A binder for this site on a PqqD family protein from an unclassified Brachybacterium had to satisfy two kinds of chemistry at once. An exposed strand edge needed backbone hydrogen-bond partners, while the surfaces on either side offered hydrophobic patches bordered by acidic residues.

Target sequence: MRYRLKDLVHDEHEDGTMWVGALPHGPIVQVTGAGLLVMDAMLAAEGEPRDAAEITAFLRTMYEDLPVEAEGMIAEFLRELEQLGVVEQEH

Starting 87-residue minibinder: MSLLERIKKKAKEIKENSEFVKEIKFSKDGFEFDRKVAEVKGADEESAEVFHILFSIEYDDEFSEEEKKELEELKEELKKEFEKKAQ

Co-folded model of the target and the binder:
């Protein structure tokens, strides 16, 4: 399943937190931890759709310590982001 | 009312009408996903624009250095309130 970031306002600052505003129709979402890495990967794609495997592969070029389960966890994260209105499925 | 005062007023409405809905957390082997979700009751397009202004300082030409400092302080106040409501 491929996803792209919706055109939403986001912020990343020194404490490793990203704030995403899906306003007016959706919520404010604070993202930390591994989710921030996924958001960075999708921002680097500049609107190109990506699936969990592509995002995981990108992150493995940058980080040595991703668990073997990372792709499955990223897939679950992407589904949750879609439910929150942060990402949308490719049609 | 000035642009800054309009922003302050709308930010107060966002702060007062925001409600923590859930925290979604899962992890394995130290690979942790953490999200905090707040809904803003009565949000409209102005709410989205004010959030954009506060969380993106791309309007440098419209604000003095003192006004930018006030906007940054307002952003931090919103972040603290949201984090407090989530606890």
């Amino acid at each position: 399943m491929r996803y792209r970031l919706k055109d939403l306002v986001h912020d990343e600052h020194e404490d490793g937190t990203m704030w995403v505003g899906a306003l007016p129709h959706g919520p404010i979402v604070q993202v930390t931890g591994a989710g921030l890495l996924v958001m960075d990967a999708m921002l680097a794609a500049e609107g190109e759709p990506r699936d969990a495997a592509e995002i995981t592969a990108f992150l493995r070029t940058m980080y040595e310590d991703l668990p073997v389960e990372a792709e499955g966890m990223i897939a679950e994260f992407l589904r949750e982001l879609e439910q929150l209105g942060v990402v949308e499925q490719e049609h | 009312m000035s642009l800054l005062e309009r922003i302050k007023k709308k930010a107060k409405e966002i702060k007062e009408n925001s409600e923590f809905v859930k925290e979604i957390k899962f992890s394995k082997d130290g690979f942790e996903f953490d999200r905090k979700v707040a809904e803003v009751k009565g949000a409209d397009e102005e709410s989205a624009e004010v959030f954009h202004i506060l969380f993106s300082i791309e309007y440098d030409d419209e604000f003095s250095e003192e006004e930018k400092k006030e906007l940054e302080e307002l952003k931090e106040e919103l972040k603290k309130e949201f984090e407090k409501k989530a606890q």

All structures were computed, and every verdict on whether a mutation helped, hurt or preserved binding came from calculation rather than measurement.

The binder's second strand paired with the target's backbone from Ile28 to Ala34. Its first two strands covered the target helix bearing Met73 and Phe77, while its helices lay over the target's Trp19, Leu23 and Pro24. Each candidate was made from, and compared with, the incumbent, meaning the best design up to that point.

K36H was predicted to weaken binding greatly. The binder's Lys36, in the pairing strand, had made a backbone hydrogen bond with the target's Gln30 and rested against that residue. The histidine candidate could not be docked reliably, so the cause remained unclear and the starting design was kept.

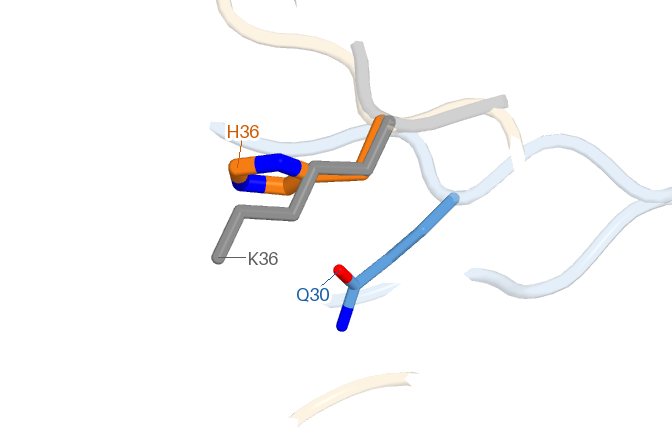
K36H beside the target's Gln30, with the old side chain in gray, the new one in orange and target residues in blue. The close-ups each come from a single predicted structure, whose polar contacts are dashed; the description keeps to bonds found in a majority of the models.

F33M gave higher predicted affinity and became the incumbent. The binder's Phe33 had pointed from the pairing strand into a hydrophobic pocket formed by the target's Ala34, Gly35, Val38, Met73, Ile74 and Phe77. Methionine kept these contacts apart from Gly35, and its flexible chain may have fitted the space more comfortably.

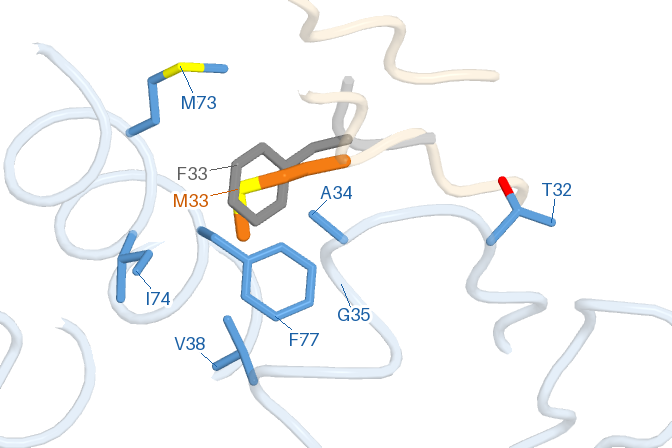
F33M among the target's Ala34, Gly35, Val38, Met73, Ile74 and Phe77.

D34N was predicted to be harmful and was set aside. Aspartate and asparagine made the same backbone hydrogen bond to the target's Thr32. Elsewhere, the binder's Arg35 lost contact with the target's Val29, and its Lys79 lost a salt bridge to the target's Asp11, so the cost may have been indirect.

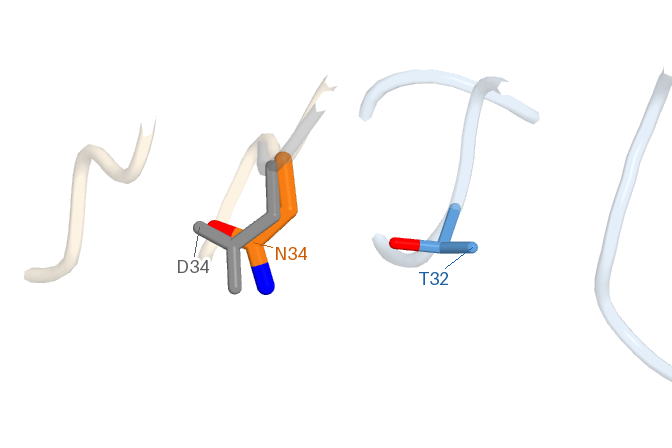
D34N next to the target's Thr32.

With I24D, predicted affinity was lower and the incumbent stayed. Ile24, in the binder's first strand, had leaned on the target's Glu80. Aspartate replaced that packing with a negative charge close to another, which probably explained the loss.

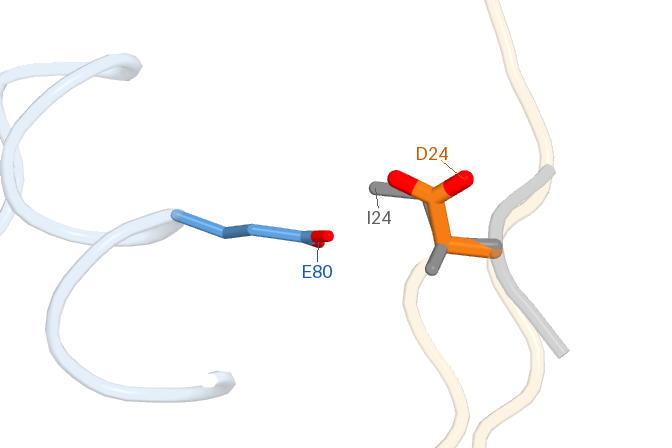
I24D next to the target's Glu80.

E32K/D34N was a much poorer predicted binder and was dropped. The original residues had hydrogen-bonded through their backbones to the target's Ala34 and Thr32, respectively, but the candidate had no dependable bound arrangement. The larger loss than with D34N alone suggested that Lys32 added to the damage, at least in this pairing.

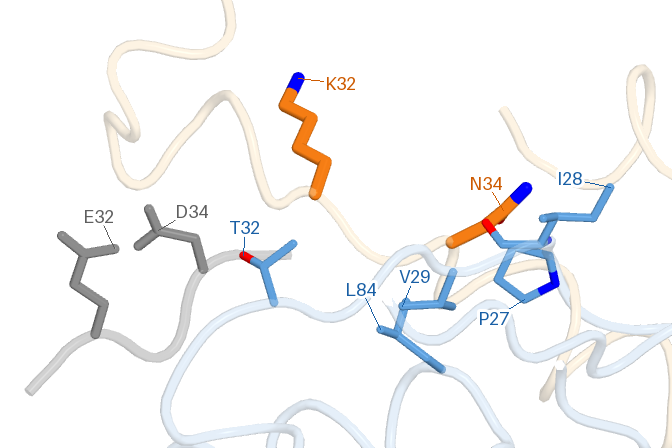
E32K/D34N overlaid on the earlier design's pose, with the target's Pro27, Ile28, Val29, Thr32 and Leu84.

H52M was predicted to be very harmful and was discarded. Methionine, in the binder's second helix, touched the target's Val9 just as histidine had. The binder's Ile24 and Arg35 lost their packing on the target's Glu80 and Val29, but these changes did not clearly account for so large a drop.

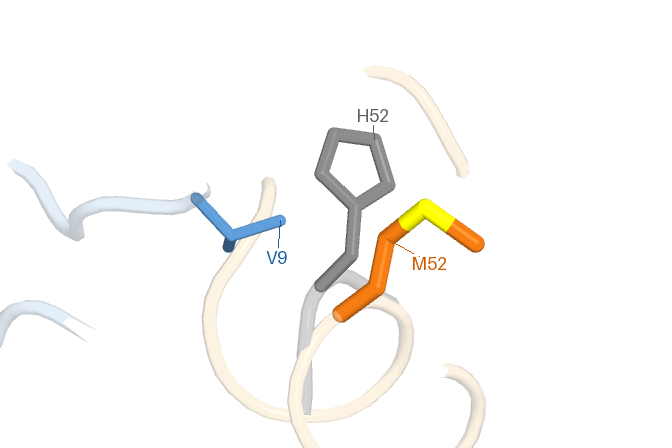
H52M beside the target's Val9.

For F31I/K75F, predicted affinity was far lower, and neither mutation was kept. The binder's Phe31 had covered the target's Ala34, Leu66, Pro67, Ala70, Met73 and Ile74, while Lys75, in its third helix, had formed a salt bridge with the target's Asp11. No trustworthy complex emerged. The smaller side chain at 31, the missing charge at 75, or both could have been responsible.

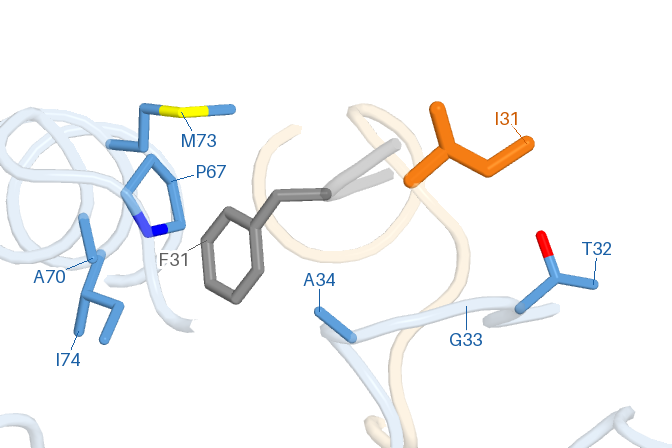
F31I from the double mutant, overlaid on the earlier design's pose near the target's Ala34, Pro67, Ala70, Met73 and Ile74.

A38W was predicted to strengthen binding and joined F33M in the incumbent. The binder's Ala38 had offered only a backbone hydrogen bond to the target's Ile28. Tryptophan preserved it and added packing against the target's Trp19, Ile28 and Gln30, suggesting that the broad indole covered surface that a methyl group could not reach.

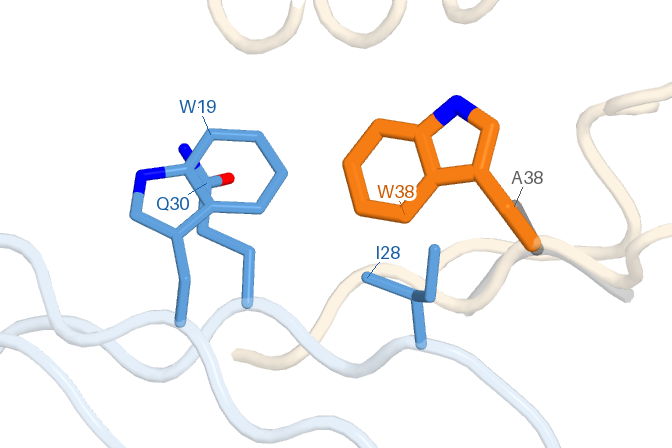
A38W with the target's Trp19, Ile28 and Gln30.

V37W sharply lowered predicted affinity and was rejected. The binder's Val37 had sat against the target's Pro27 and Leu84. In the candidate the binder shifted, placing tryptophan against the target's Ala34 and Met73 and separating its own Lys36 from the target's Gln30. The indole may have been hard to accommodate in the original arrangement.

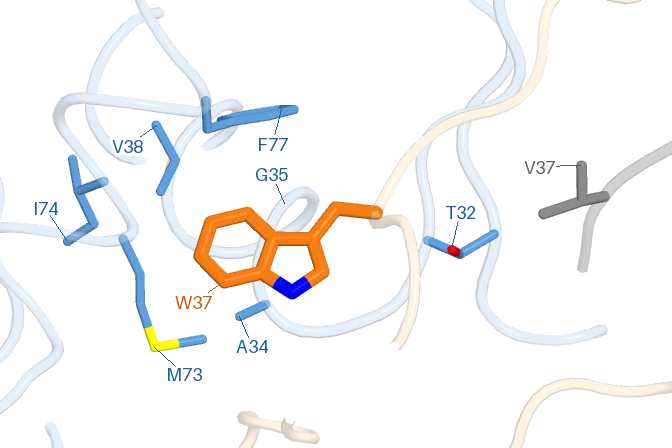
V37W with the old binder overlaid on the new pose, near the target's Ala34, Val38, Met73, Ile74 and Phe77.

S27R left predicted affinity essentially unchanged and was not adopted. Serine and arginine at this position in the binder's first strand both only grazed the target's Met73, and the new positive charge found no acidic partner.

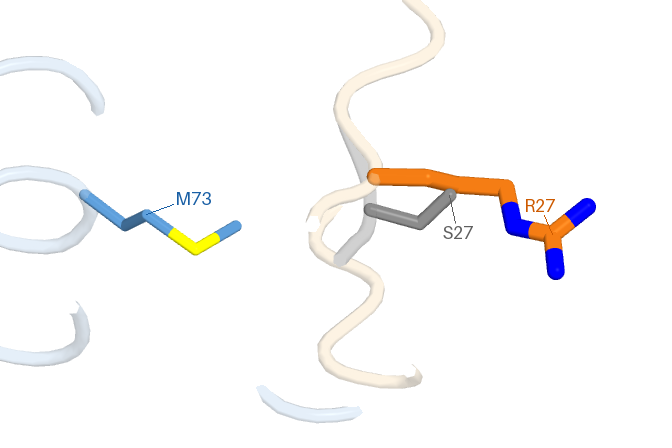
S27R near the target's Met73.

D34N/R35I was a better predicted binder, and both mutations entered the incumbent. The binder's Asn34 retained the backbone bond to the target's Thr32. Its Arg35 had touched the target's Phe77 and formed a salt bridge with Glu80, whereas isoleucine packed on the target's Phe77 and Leu81.

Nearby, the binder's Phe26 traded the target's Met73 for Phe77 and Glu80, and its Lys28 reached the target's Pro67, although its Lys79 lost the salt bridge to the target's Asp11. Since D34N alone had been unfavorable in an earlier background, hydrophobic packing by Ile35 was a plausible source of the gain, but R35I was never tested alone.

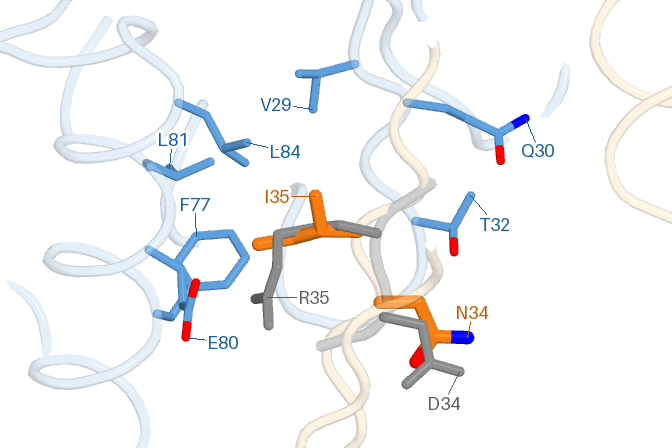
D34N/R35I with the target's Thr32, Phe77, Glu80 and Leu81.

S56T was predicted to be harmless, and the incumbent stood. Serine, in a binder loop, had made no consistent target contact. Threonine merely brushed the target's Val9 and His10, apparently too lightly to matter.

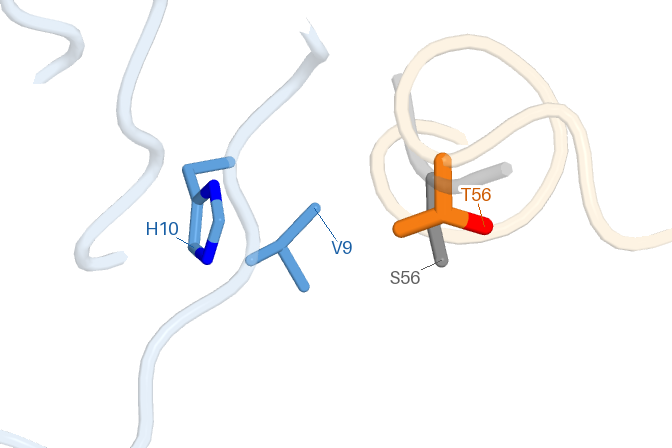
S56T near the target's Val9 and His10.

F31W made no appreciable difference to predicted binding and was not retained. Tryptophan covered the same target residues as phenylalanine, including Leu66, Ala70 and Ile74, while contact with the target's Pro67 passed from the binder's Lys28 to its Asp29. The patch seemed to accept either aromatic ring.

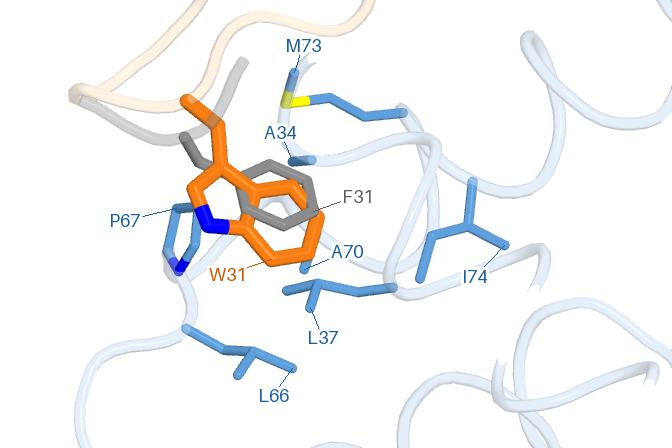
F31W against the target's Ala34, Leu66, Pro67, Ala70, Met73 and Ile74.

K36V was predicted to preserve binding, and the binder kept its lysine. Valine maintained the backbone hydrogen bond to the target's Gln30 but gave up the packing against it. Lysine's length and charge thus appeared dispensable, so their loss was unlikely to explain the histidine result.

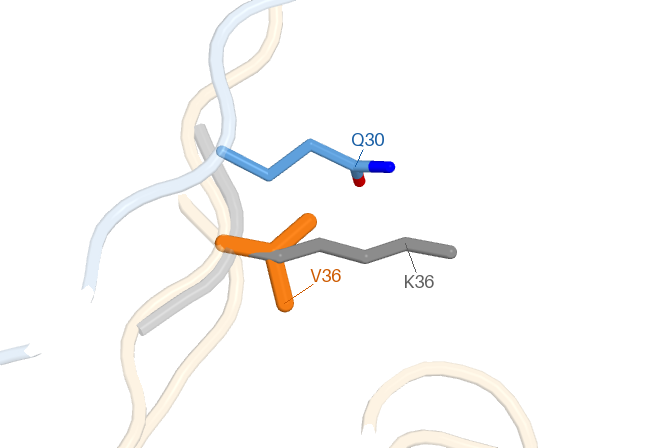
K36V beside the target's Gln30.

E45L/F82V was predicted to weaken binding and was not carried forward. Leucine, in the binder's second helix, met the target's Pro24 as glutamate had. In the third helix, Phe82 had spanned the target's Trp19 and Ile28, but valine reached only Trp19. The shorter reach was a possible cause, though the two mutations were not separated.

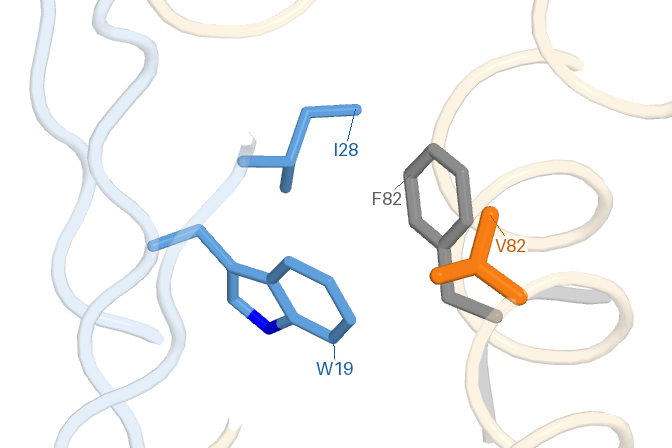
F82V from the double mutant, with the target's Trp19 and Ile28.

K36S/V37Y was a comparable predicted binder and did not displace the incumbent. Serine kept only the backbone bond to the target's Gln30. Tyrosine held the target's Pro27 and Leu84 and added Val29, while the binder's Phe31 gained the target's Leu59. Position 37 could therefore house a ring, at least beside serine, but the extra contacts brought no net benefit.

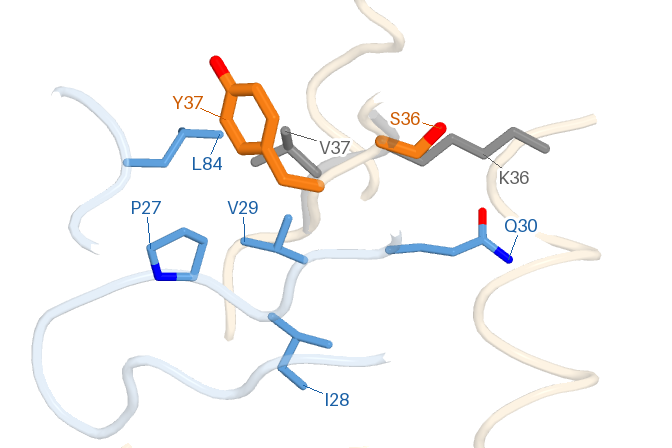
K36S/V37Y with the target's Pro27, Val29, Gln30 and Leu84.

M33Y/F82M was predicted to be neutral, leaving the incumbent in place. Of the target pocket that the binder's Met33 had occupied, tyrosine touched only Phe77, while Met82 still spanned the target's Trp19 and Ile28. The binder's Phe26 moved from the target's Glu76, Phe77 and Glu80 to Met73, and its Asp29 and Ile57 gained the target's Pro67 and Glu12, respectively. These gains may have offset the lost packing.

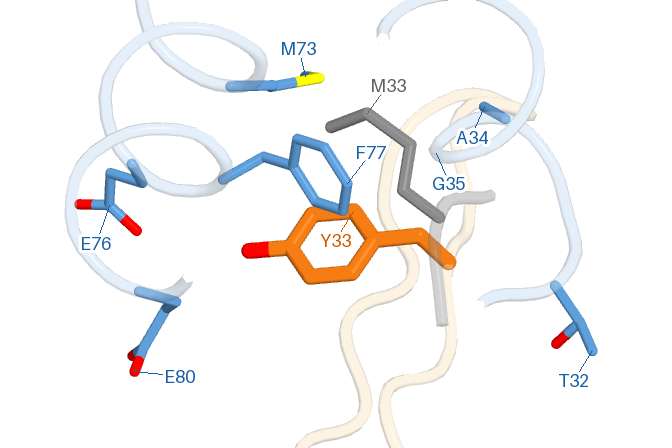
M33Y from the double mutant, near the target's Ala34, Gly35, Met73, Phe77 and Glu80.

The best design overall carried F33M/D34N/R35I/A38W. It had a confidently modelled interface and was a far better predicted binder than the starting design.

Final sequence: MSLLERIKKKAKEIKENSEFVKEIKFSKDGFEMNIKVWEVKGADEESAEVFHILFSIEYDDEFSEEEKKELEELKEELKKEFEKKAQ

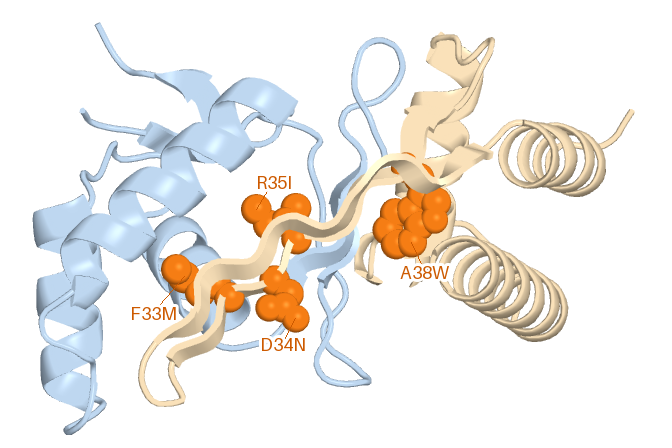
The final complex, with the target in pale blue, the binder in pale orange and side chains that differ from the start as orange spheres.

For this target, the predictions favored a strand paired through the backbone at binder positions 32, 34, 36 and 38, with hydrophobic side chains covering the surfaces on both sides. Methionine was preferred to phenylalanine at 33, and tryptophan to alanine at 38, over the target's Trp19 and Ile28. Isoleucine at 35, introduced with Asn34, was favored against the target's Phe77 and Leu81 even at the cost of a salt bridge. Either phenylalanine or tryptophan suited 31, and position 82 appeared to need enough hydrophobic reach to span the target's Trp19 and Ile28. The binder's Phe26, Val40, Phe51 and Phe55 also supported the interface but were never varied.

The predictions argued against aspartate at 24 beside the target's Glu80, histidine at 36, tryptophan at 37, methionine at 52 and D34N alone, as well as the pairs E32K/D34N, F31I/K75F and E45L/F82V. The mutations tried at the peripheral positions 27 and 56 offered no predicted gain.